Mutating a minibinder against a Bacillaceae competence protein

The target was a competence protein from Bacillaceae.

Target sequence: MTTPILLSYEINRNTMALLPAFHTDYDTIVLESDHTYYVKETSQKMIEKACIEGGSTYKGRGEAVSTLINVHSKIPIPIDPTDHLYIFPTHSPTSMVCVWIFYHHITTFKPLPNSSNKTLITFTNAEQHTLDVSYPTFEKQMQRTSYCIVRLTHRPFERRRRLQVVE

Starting binder sequence: GESDEARLARVTEEIQRQFLANPRLRAWYDEAFASGDDSPAVRAAREEVIAVLEKRIGQLLEWEREADADAAN

Predicted structure:
């Protein structure tokens, strides 16, 4: 039985990663918790579509995050904070080898022995994948995304409210 | 500024650079092109590499064209 190729794909809470495909018939390999999809649509188009459905453009979200956390390349993207859909790229989004990682699906990541340019990651479904990105770069992207989440969902201080006292 | 011809040349060079800088993609290229073998299987492998490169070049050109349109508006 041949695995079908999808014309398009909708990012959802089970999406764990969008991998570039080097294939004539499809552009993206999508890792979900229970399934792998081969999709003609590029990861960039999927992300742009998901961003719009979540209420603003990919570019607008990127500009906001860039300003908020002072980052100017490989910018994390909050697709839908209320559904915990935060993603980050492993490389420039224009790179052939760019992988988009869904932050909340990473349980562990560690250096691969004898390979300075690879990182071993474990997803929430316990599957392991080796990525062509150095551990320091991957760790930095995890840290940036974590900071992005904090800045978008957490207030460092709660203001003391003046209460009216009823006499 | 940049002509369509100049942009195509620049984007083509960038995609080729990225392809050859990645060890896995470089090995794929070398297997397809370094041999003097001209079998149908080797020719098909070369065509696949070329098709992937051309697709990626087109995608980067589209990305840049869209970015230019956004900046102009």
């Amino acid at each position: 039985m041949t695995t079908p190729i999808l014309l398009s794909y909708e990012i959802n809470r089970n999406t764990m990663a969008l991998l570039p495909a080097f294939h004539t018939d499809y552009d993206t390999i999508v890792l979900e918790s229970d399934h792998t999809y081969y999709v003609k649509e590029t990861s960039q188009k999927m992300i742009e579509k998901a961003c719009i459905e979540g209420g603003s453009t990919y570019k607008g979200r990127g500009e906001a995050v860039s300003t908020l956390i002072n980052v100017h390349s490989k910018i994390p993207i909050p697709i839908d904070p209320t559904d915990h859909l935060y993603i980050f790229p492993t490389h420039s989004p224009t790179s052939m080898v760019c992988v988009w990682i869904f932050y909340h699906h990473i349980t562990t990541f560690k250096p691969l022995p004898n390979s300075s340019n690879k990182t071993l990651i474990t997803f929430t479904n316990a599957e392991q994948h080796t990525l062509d990105v150095s551990y320091p770069t991957f760790e930095k992207q995890m840290q940036r995304t974590s900071y992005c989440i904090v800045r978008l969902t957490h207030r460092p201080f709660e203001r003391r409210r003046r209460l009216q006292v009823v006499e | 500024g940049e002509s369509d011809e100049a942009r195509l040349a620049r984007v083509t060079e960038e995609i080729q650079r990225q392809f050859l800088a990645n060890p896995r993609l470089r090995a794929w290229y070398d297997e397809a092109f370094a041999s003097g073998d001209d079998s149908p299987a080797v020719r098909a492998a070369r065509e696949e590499v070329i098709a992937v490169l051309e697709k990626r070049i087109g995608q980067l050109l589209e990305w840049e064209r869209e970015a230019d349109a956004d900046a102009a508006n």

All structures and changes in binding reported here were predicted, and none was measured.

The first step was Q18E, and the prediction placed it level with the starting design. In the binder's first helix, Q18 had hydrogen-bonded to the backbone of target M96. Glutamate kept that bond, added one to target S95 and packed against both residues. The extra contacts brought no net gain, and the starting design remained the template, the best design so far and the basis for the next mutation.

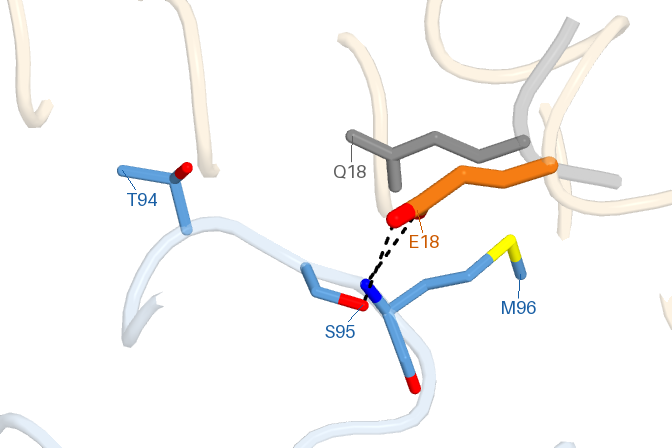
Q18E beside target T94, S95 and M96, with the old side chain gray, the new one orange and target residues blue. In every panel, a dashed line is a polar contact in that particular model; the text follows the consensus of the predictions, so the two can differ.

Relative to the template, R56K+W63Y, both in the third helix, gave a better predicted binder. R56 had bonded to the backbone of target T94 and rested on M96. Lysine bonded instead to the backbone of target A21 and lay against both F22 and M96. Y63 retained tryptophan's contacts with target Q44 and T94 and added P93, while binder K55 and Q59 gained packing on target D27 and T42, respectively. The smaller side chains may have let the helix settle more closely, though neither could be credited alone. This became the template.

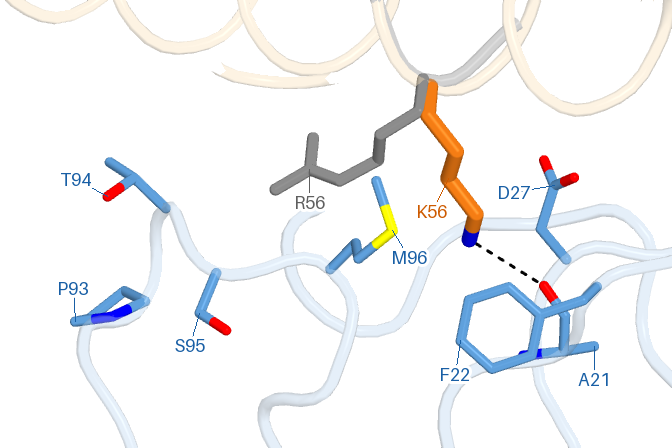
R56K with target A21, F22, D27 and the stretch from P93 to M96.

The computed verdict on Q16L was a neutral change. Neither glutamine nor leucine at this first-helix position made a lasting contact with the target, so the added hydrophobic surface had no apparent partner. The template was kept.

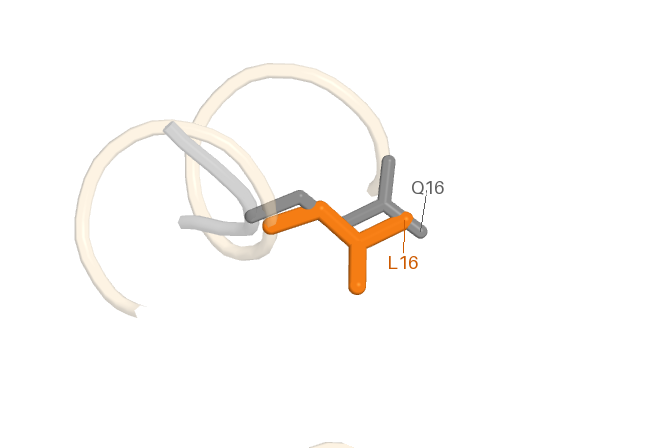
Q16L, with no target residue near enough to be drawn.

The model suggested that L60R did not affect recognition of the target. Arginine leaned on target T94 from the third helix as leucine had, plausibly through the hydrocarbon part of its side chain. Binder K55, Q59 and Y63 lost their recently gained packing without evident cost. Leucine stayed.

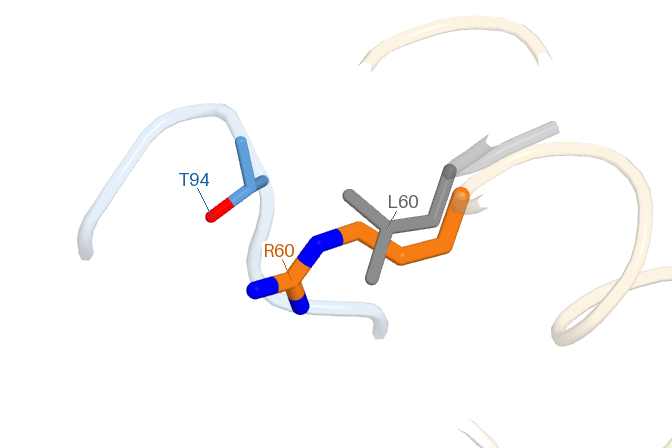
L60R next to target T94.

Introduced into the template, Q59K was a large setback for predicted binding. Lysine replaced the third-helix glutamine's hydrogen bond to target D27 with a salt bridge and still touched target T42. However, binder I15, K55 and Y63 lost packing on target M96, D27 and P93, respectively. Since K55 already paired with D27, a second positive charge may have been poorly accommodated. Q59 was retained.

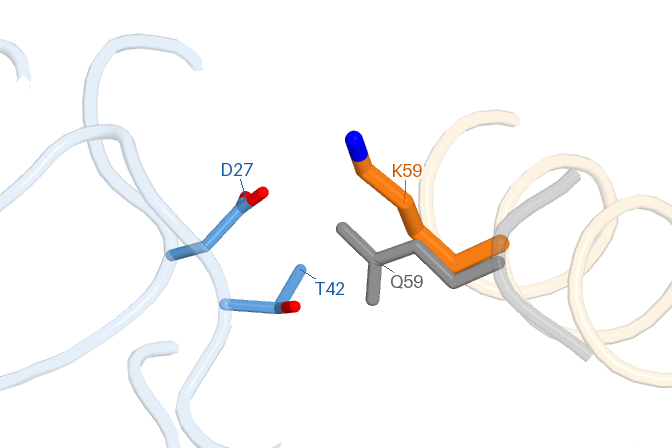
Q59K with target D27 and T42.

The predicted outcome of Q18L for engagement of the target was a large loss. Glutamine had both packed on target M96 and bonded to its backbone, which a leucine side chain cannot do. The variant could not be placed reliably on the target, so the missing bond was only a likely cause. The mutation was dropped.

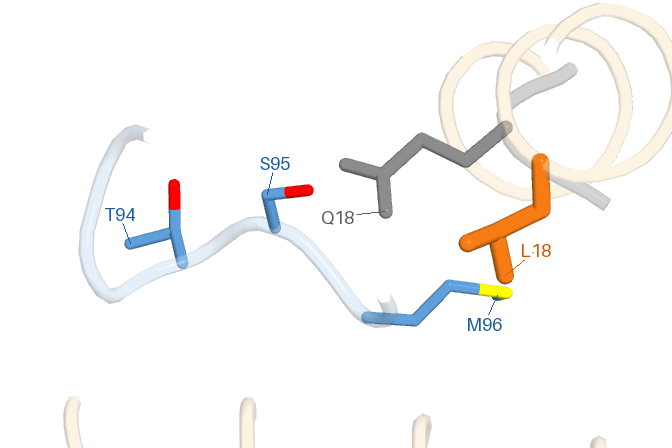
Q18L laid onto the template's pose, near target T94, S95 and M96.

Modelling put Q18I+F19W far below the template. In the first helix, I18 touched target M96 and V97 but made no backbone hydrogen bond, and W19 rested on M96 as phenylalanine had. Binder Q59, L60 and Y63 also lost contacts. The result again suggested a need for a polar group at position 18, although the bulkier W19 could have contributed. Neither was kept.

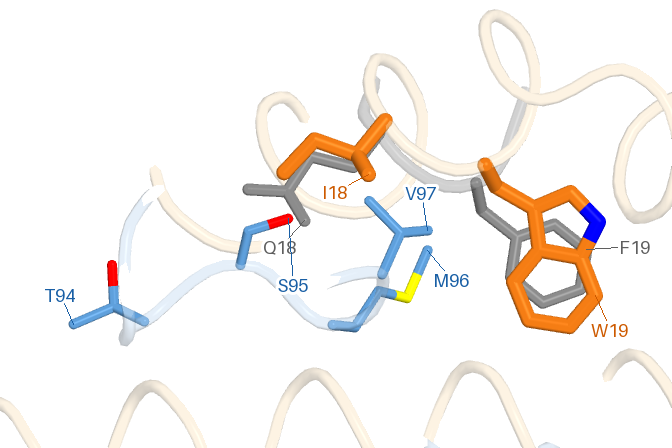
Q18I+F19W with target T94, S95, M96 and V97.

Compared with the template, I15Y+L60H made an equivalent binder in the prediction. Y15, in the first helix, preserved isoleucine's contact with target M96 and added a hydrogen bond to the T94 backbone, while H60 took over leucine's packing on T94. Binder N22 gained contact with target V97, but binder K55, K56 and Q59 each lost some packing. Gains and losses may have cancelled, and the template stood.

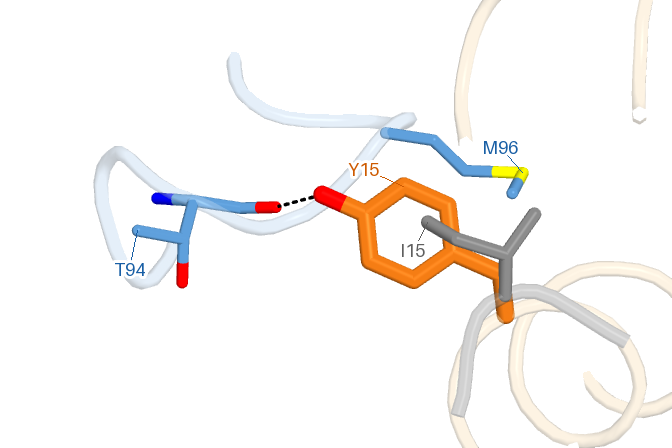
I15Y beside target T94 and M96.

N22S came out as a neutral change in the calculation. In the loop after the binder's first helix, asparagine had only grazed target V97 and D132, and serine grazed just V97. The salt bridge from binder R24 to target D132 disappeared, as did the contact of binder Y63 with target P93, suggesting that neither was essential. N22 stayed.

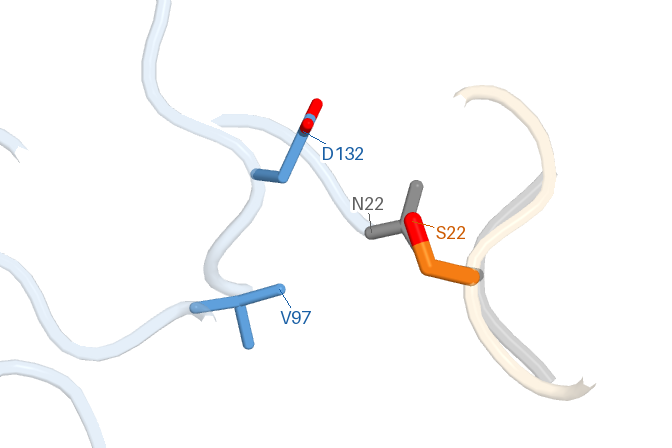
N22S near target V97 and D132.

The model indicated that K56E severely hindered recognition of the target. Lysine had lain across target F22 and M96 and bonded to the A21 backbone. Glutamate is shorter and cannot donate a hydrogen bond to a backbone carbonyl, as both lysine and the original arginine can. That offered a probable explanation, but no dependable arrangement of the complex emerged to support it. K56 was retained.

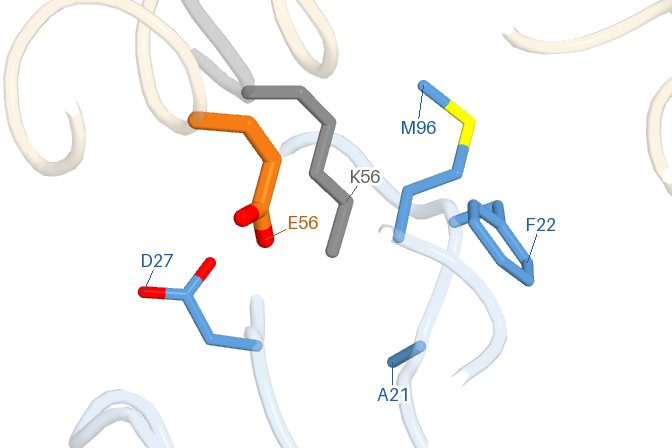
K56E superimposed on the template's pose, with target A21, F22, D27 and M96.

In this binder, I15F+W28T was a predicted setback for binding. F15 packed on target M96 as isoleucine had, while threonine in the second helix gave up tryptophan's light touch on target F22. Binder V52 gained contact with target T24, but binder K55, Q59 and Y63 lost packing. Removing the large ring may have loosened the binder's own helical bundle, though the two effects were not separated. Both were discarded.

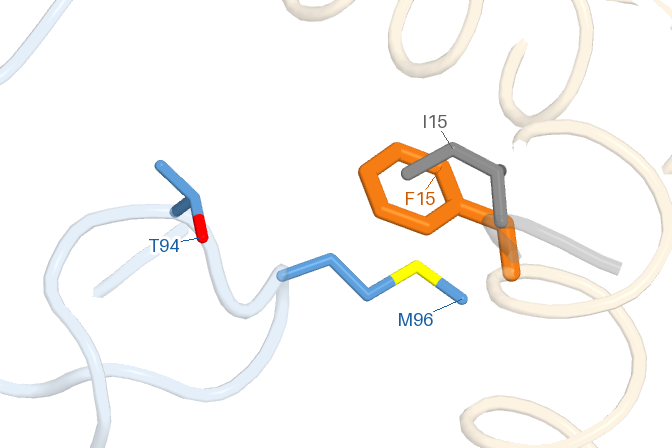
I15F with target T94 and M96.

The computed effect of A51V on engagement of the target was an improvement. Alanine in the third helix had hardly reached target T24, whereas valine packed against it, apparently filling a small gap with its two methyl groups. Binder E48 also met T24, and Q18 gained a bond to the backbone of target T94, although K55 lost its packing on target D27. This variant became the template.

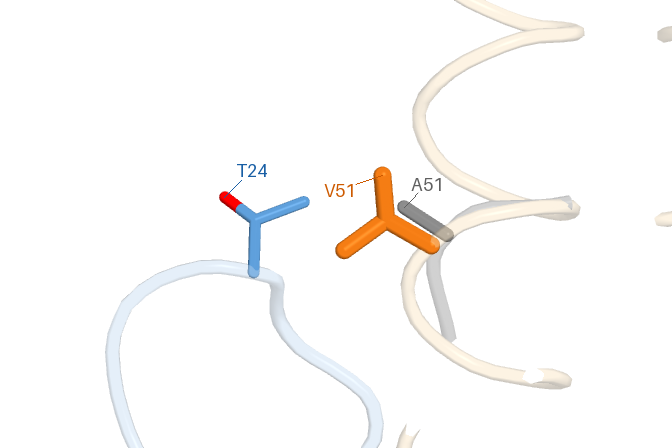
A51V against target T24.

The prediction placed V52Q far below the new template. Glutamine still touched target F22 and H23, as valine had, but binder W28 lost contact with F22, and binder E48 and V51 both came away from target T24. A longer, polar side chain probably fitted this snug site badly and displaced its neighbours. Valine stayed.

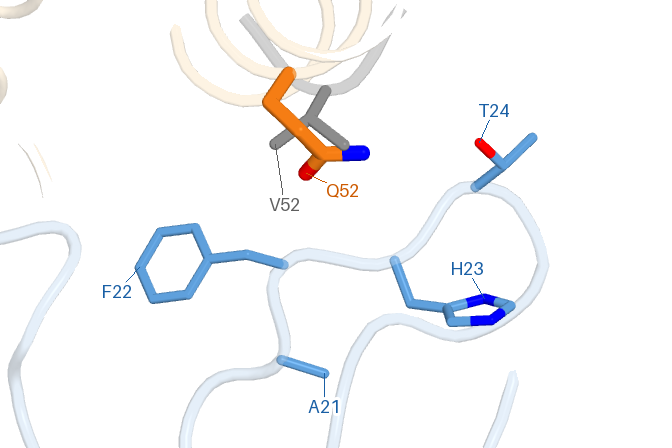
V52Q beside target A21, F22, H23 and T24.

Relative to the template, I15K+R24Y produced a poorer predicted binder. K15 kept the contact with target M96 and bonded to the T94 backbone, but binder Q18 lost its own bond there and binder L25 left M96. In the second helix, Y24 gave up arginine's salt bridge to target D132 and found no new partner. That bridge had been dispensable with N22S, which hinted at disturbance around M96 as the cause, but neither mutation was tested alone. The template was unchanged.

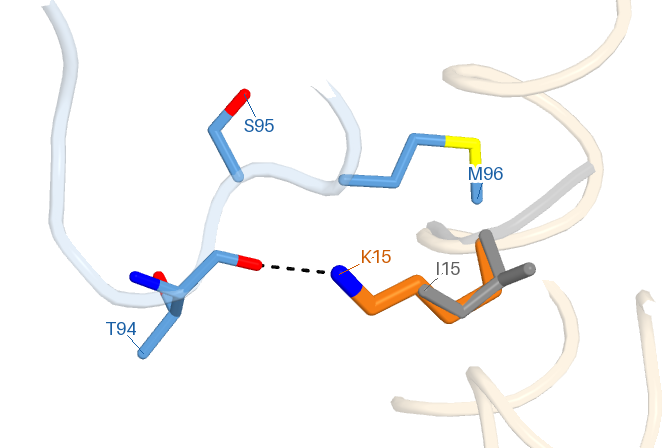
I15K with target T94, S95 and M96.

The modelled result for Q18M+E48V was a major setback. M18 packed on target S95 and M96 but lacked glutamine's bonds to the T94 and M96 backbone. V48, in the third helix, touched target T24 as glutamate had, while binder I15 and Y63 lost packing. E48V may have shared the blame, yet every variant with a hydrophobic residue at position 18 had fared much worse. The pair was dropped.

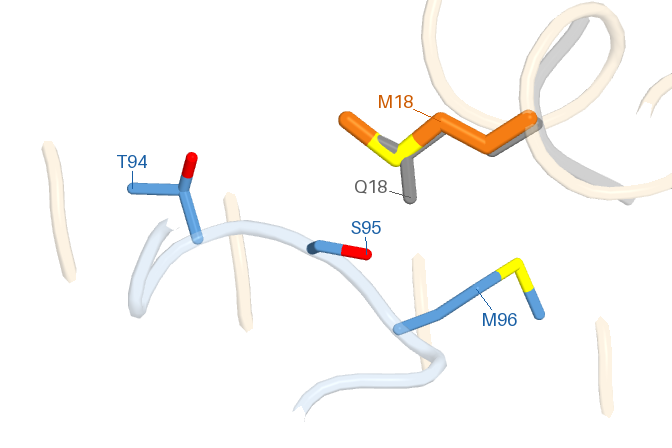
Q18M next to target T94, S95 and M96.

According to the model, Y63H hindered recognition of the target. Tyrosine had spanned target Q44, P93 and T94, while histidine reached only T94. Binder I15 also lost target M96, and Q18 lost its bond to T94. The smaller ring seemed unable to cover a patch that tyrosine and tryptophan had both bridged, so Y63 was kept.

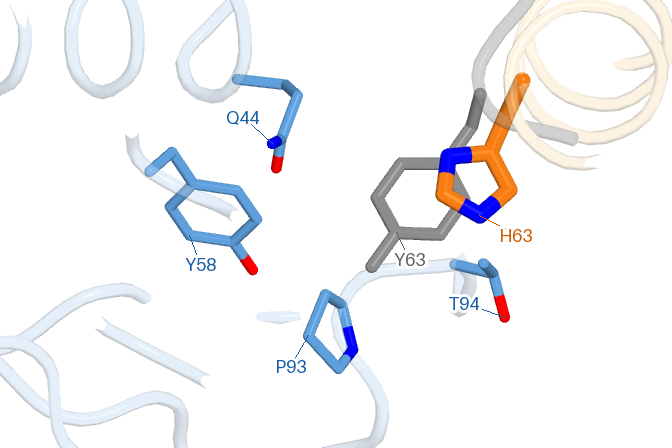
Y63H with target Q44, Y58, P93 and T94.

Added to the template, A67Y was an improvement for predicted binding. Near the end of the third helix, alanine had only brushed target K59. Tyrosine packed against target Y58 and K59 and hydrogen-bonded to target E48, likely extending the interface with both its ring and its hydroxyl. The bridge from binder R24 to target D132 was lost again. The mutation was carried forward.

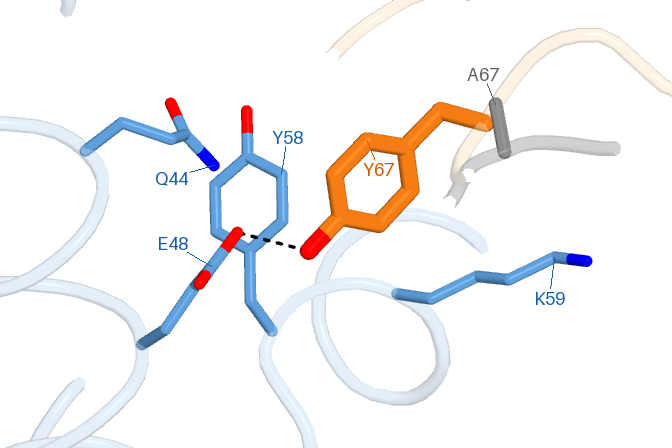
A67Y with target Q44, E48, Y58 and K59.

The best design overall carried A51V+R56K+W63Y+A67Y. It was predicted to bind far better than the starting design, with a confidently modelled interface.

Final binder sequence: GESDEARLARVTEEIQRQFLANPRLRAWYDEAFASGDDSPAVRAAREEVIVVLEKKIGQLLEYEREYDADAAN

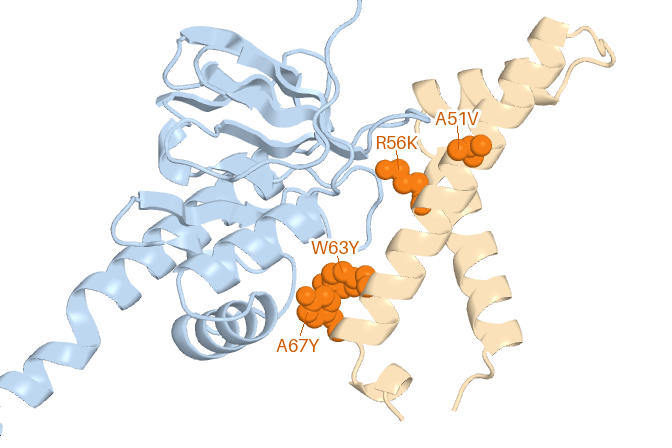
The final complex, with the target pale blue, the binder pale orange and side chains that differ from the start as orange spheres.

The predictions favored a binder that gripped two target loops, A21 to T24 and P93 to M96, through packing and backbone hydrogen bonds. Binder I15, F19 and L25 supplied hydrophobic contact around target M96, while position 18 needed a polar side chain, with glutamine or glutamate serving equally. On the third helix, compact valines at 51 and 52 suited target F22 to T24, and a long, positive side chain at 56 reached between the loops. Target D27 was best met by binder K55 and a neutral Q59. A large aromatic at binder position 63 covered target Q44 and T94, and tyrosine at 67 engaged target E48, Y58 and K59. Binder positions 16, 22 and 60 tolerated the substitutions tried. The predictions argued against hydrophobic residues at 18, glutamine at 52, a negative charge at 56, lysine at 59 and a small ring at 63.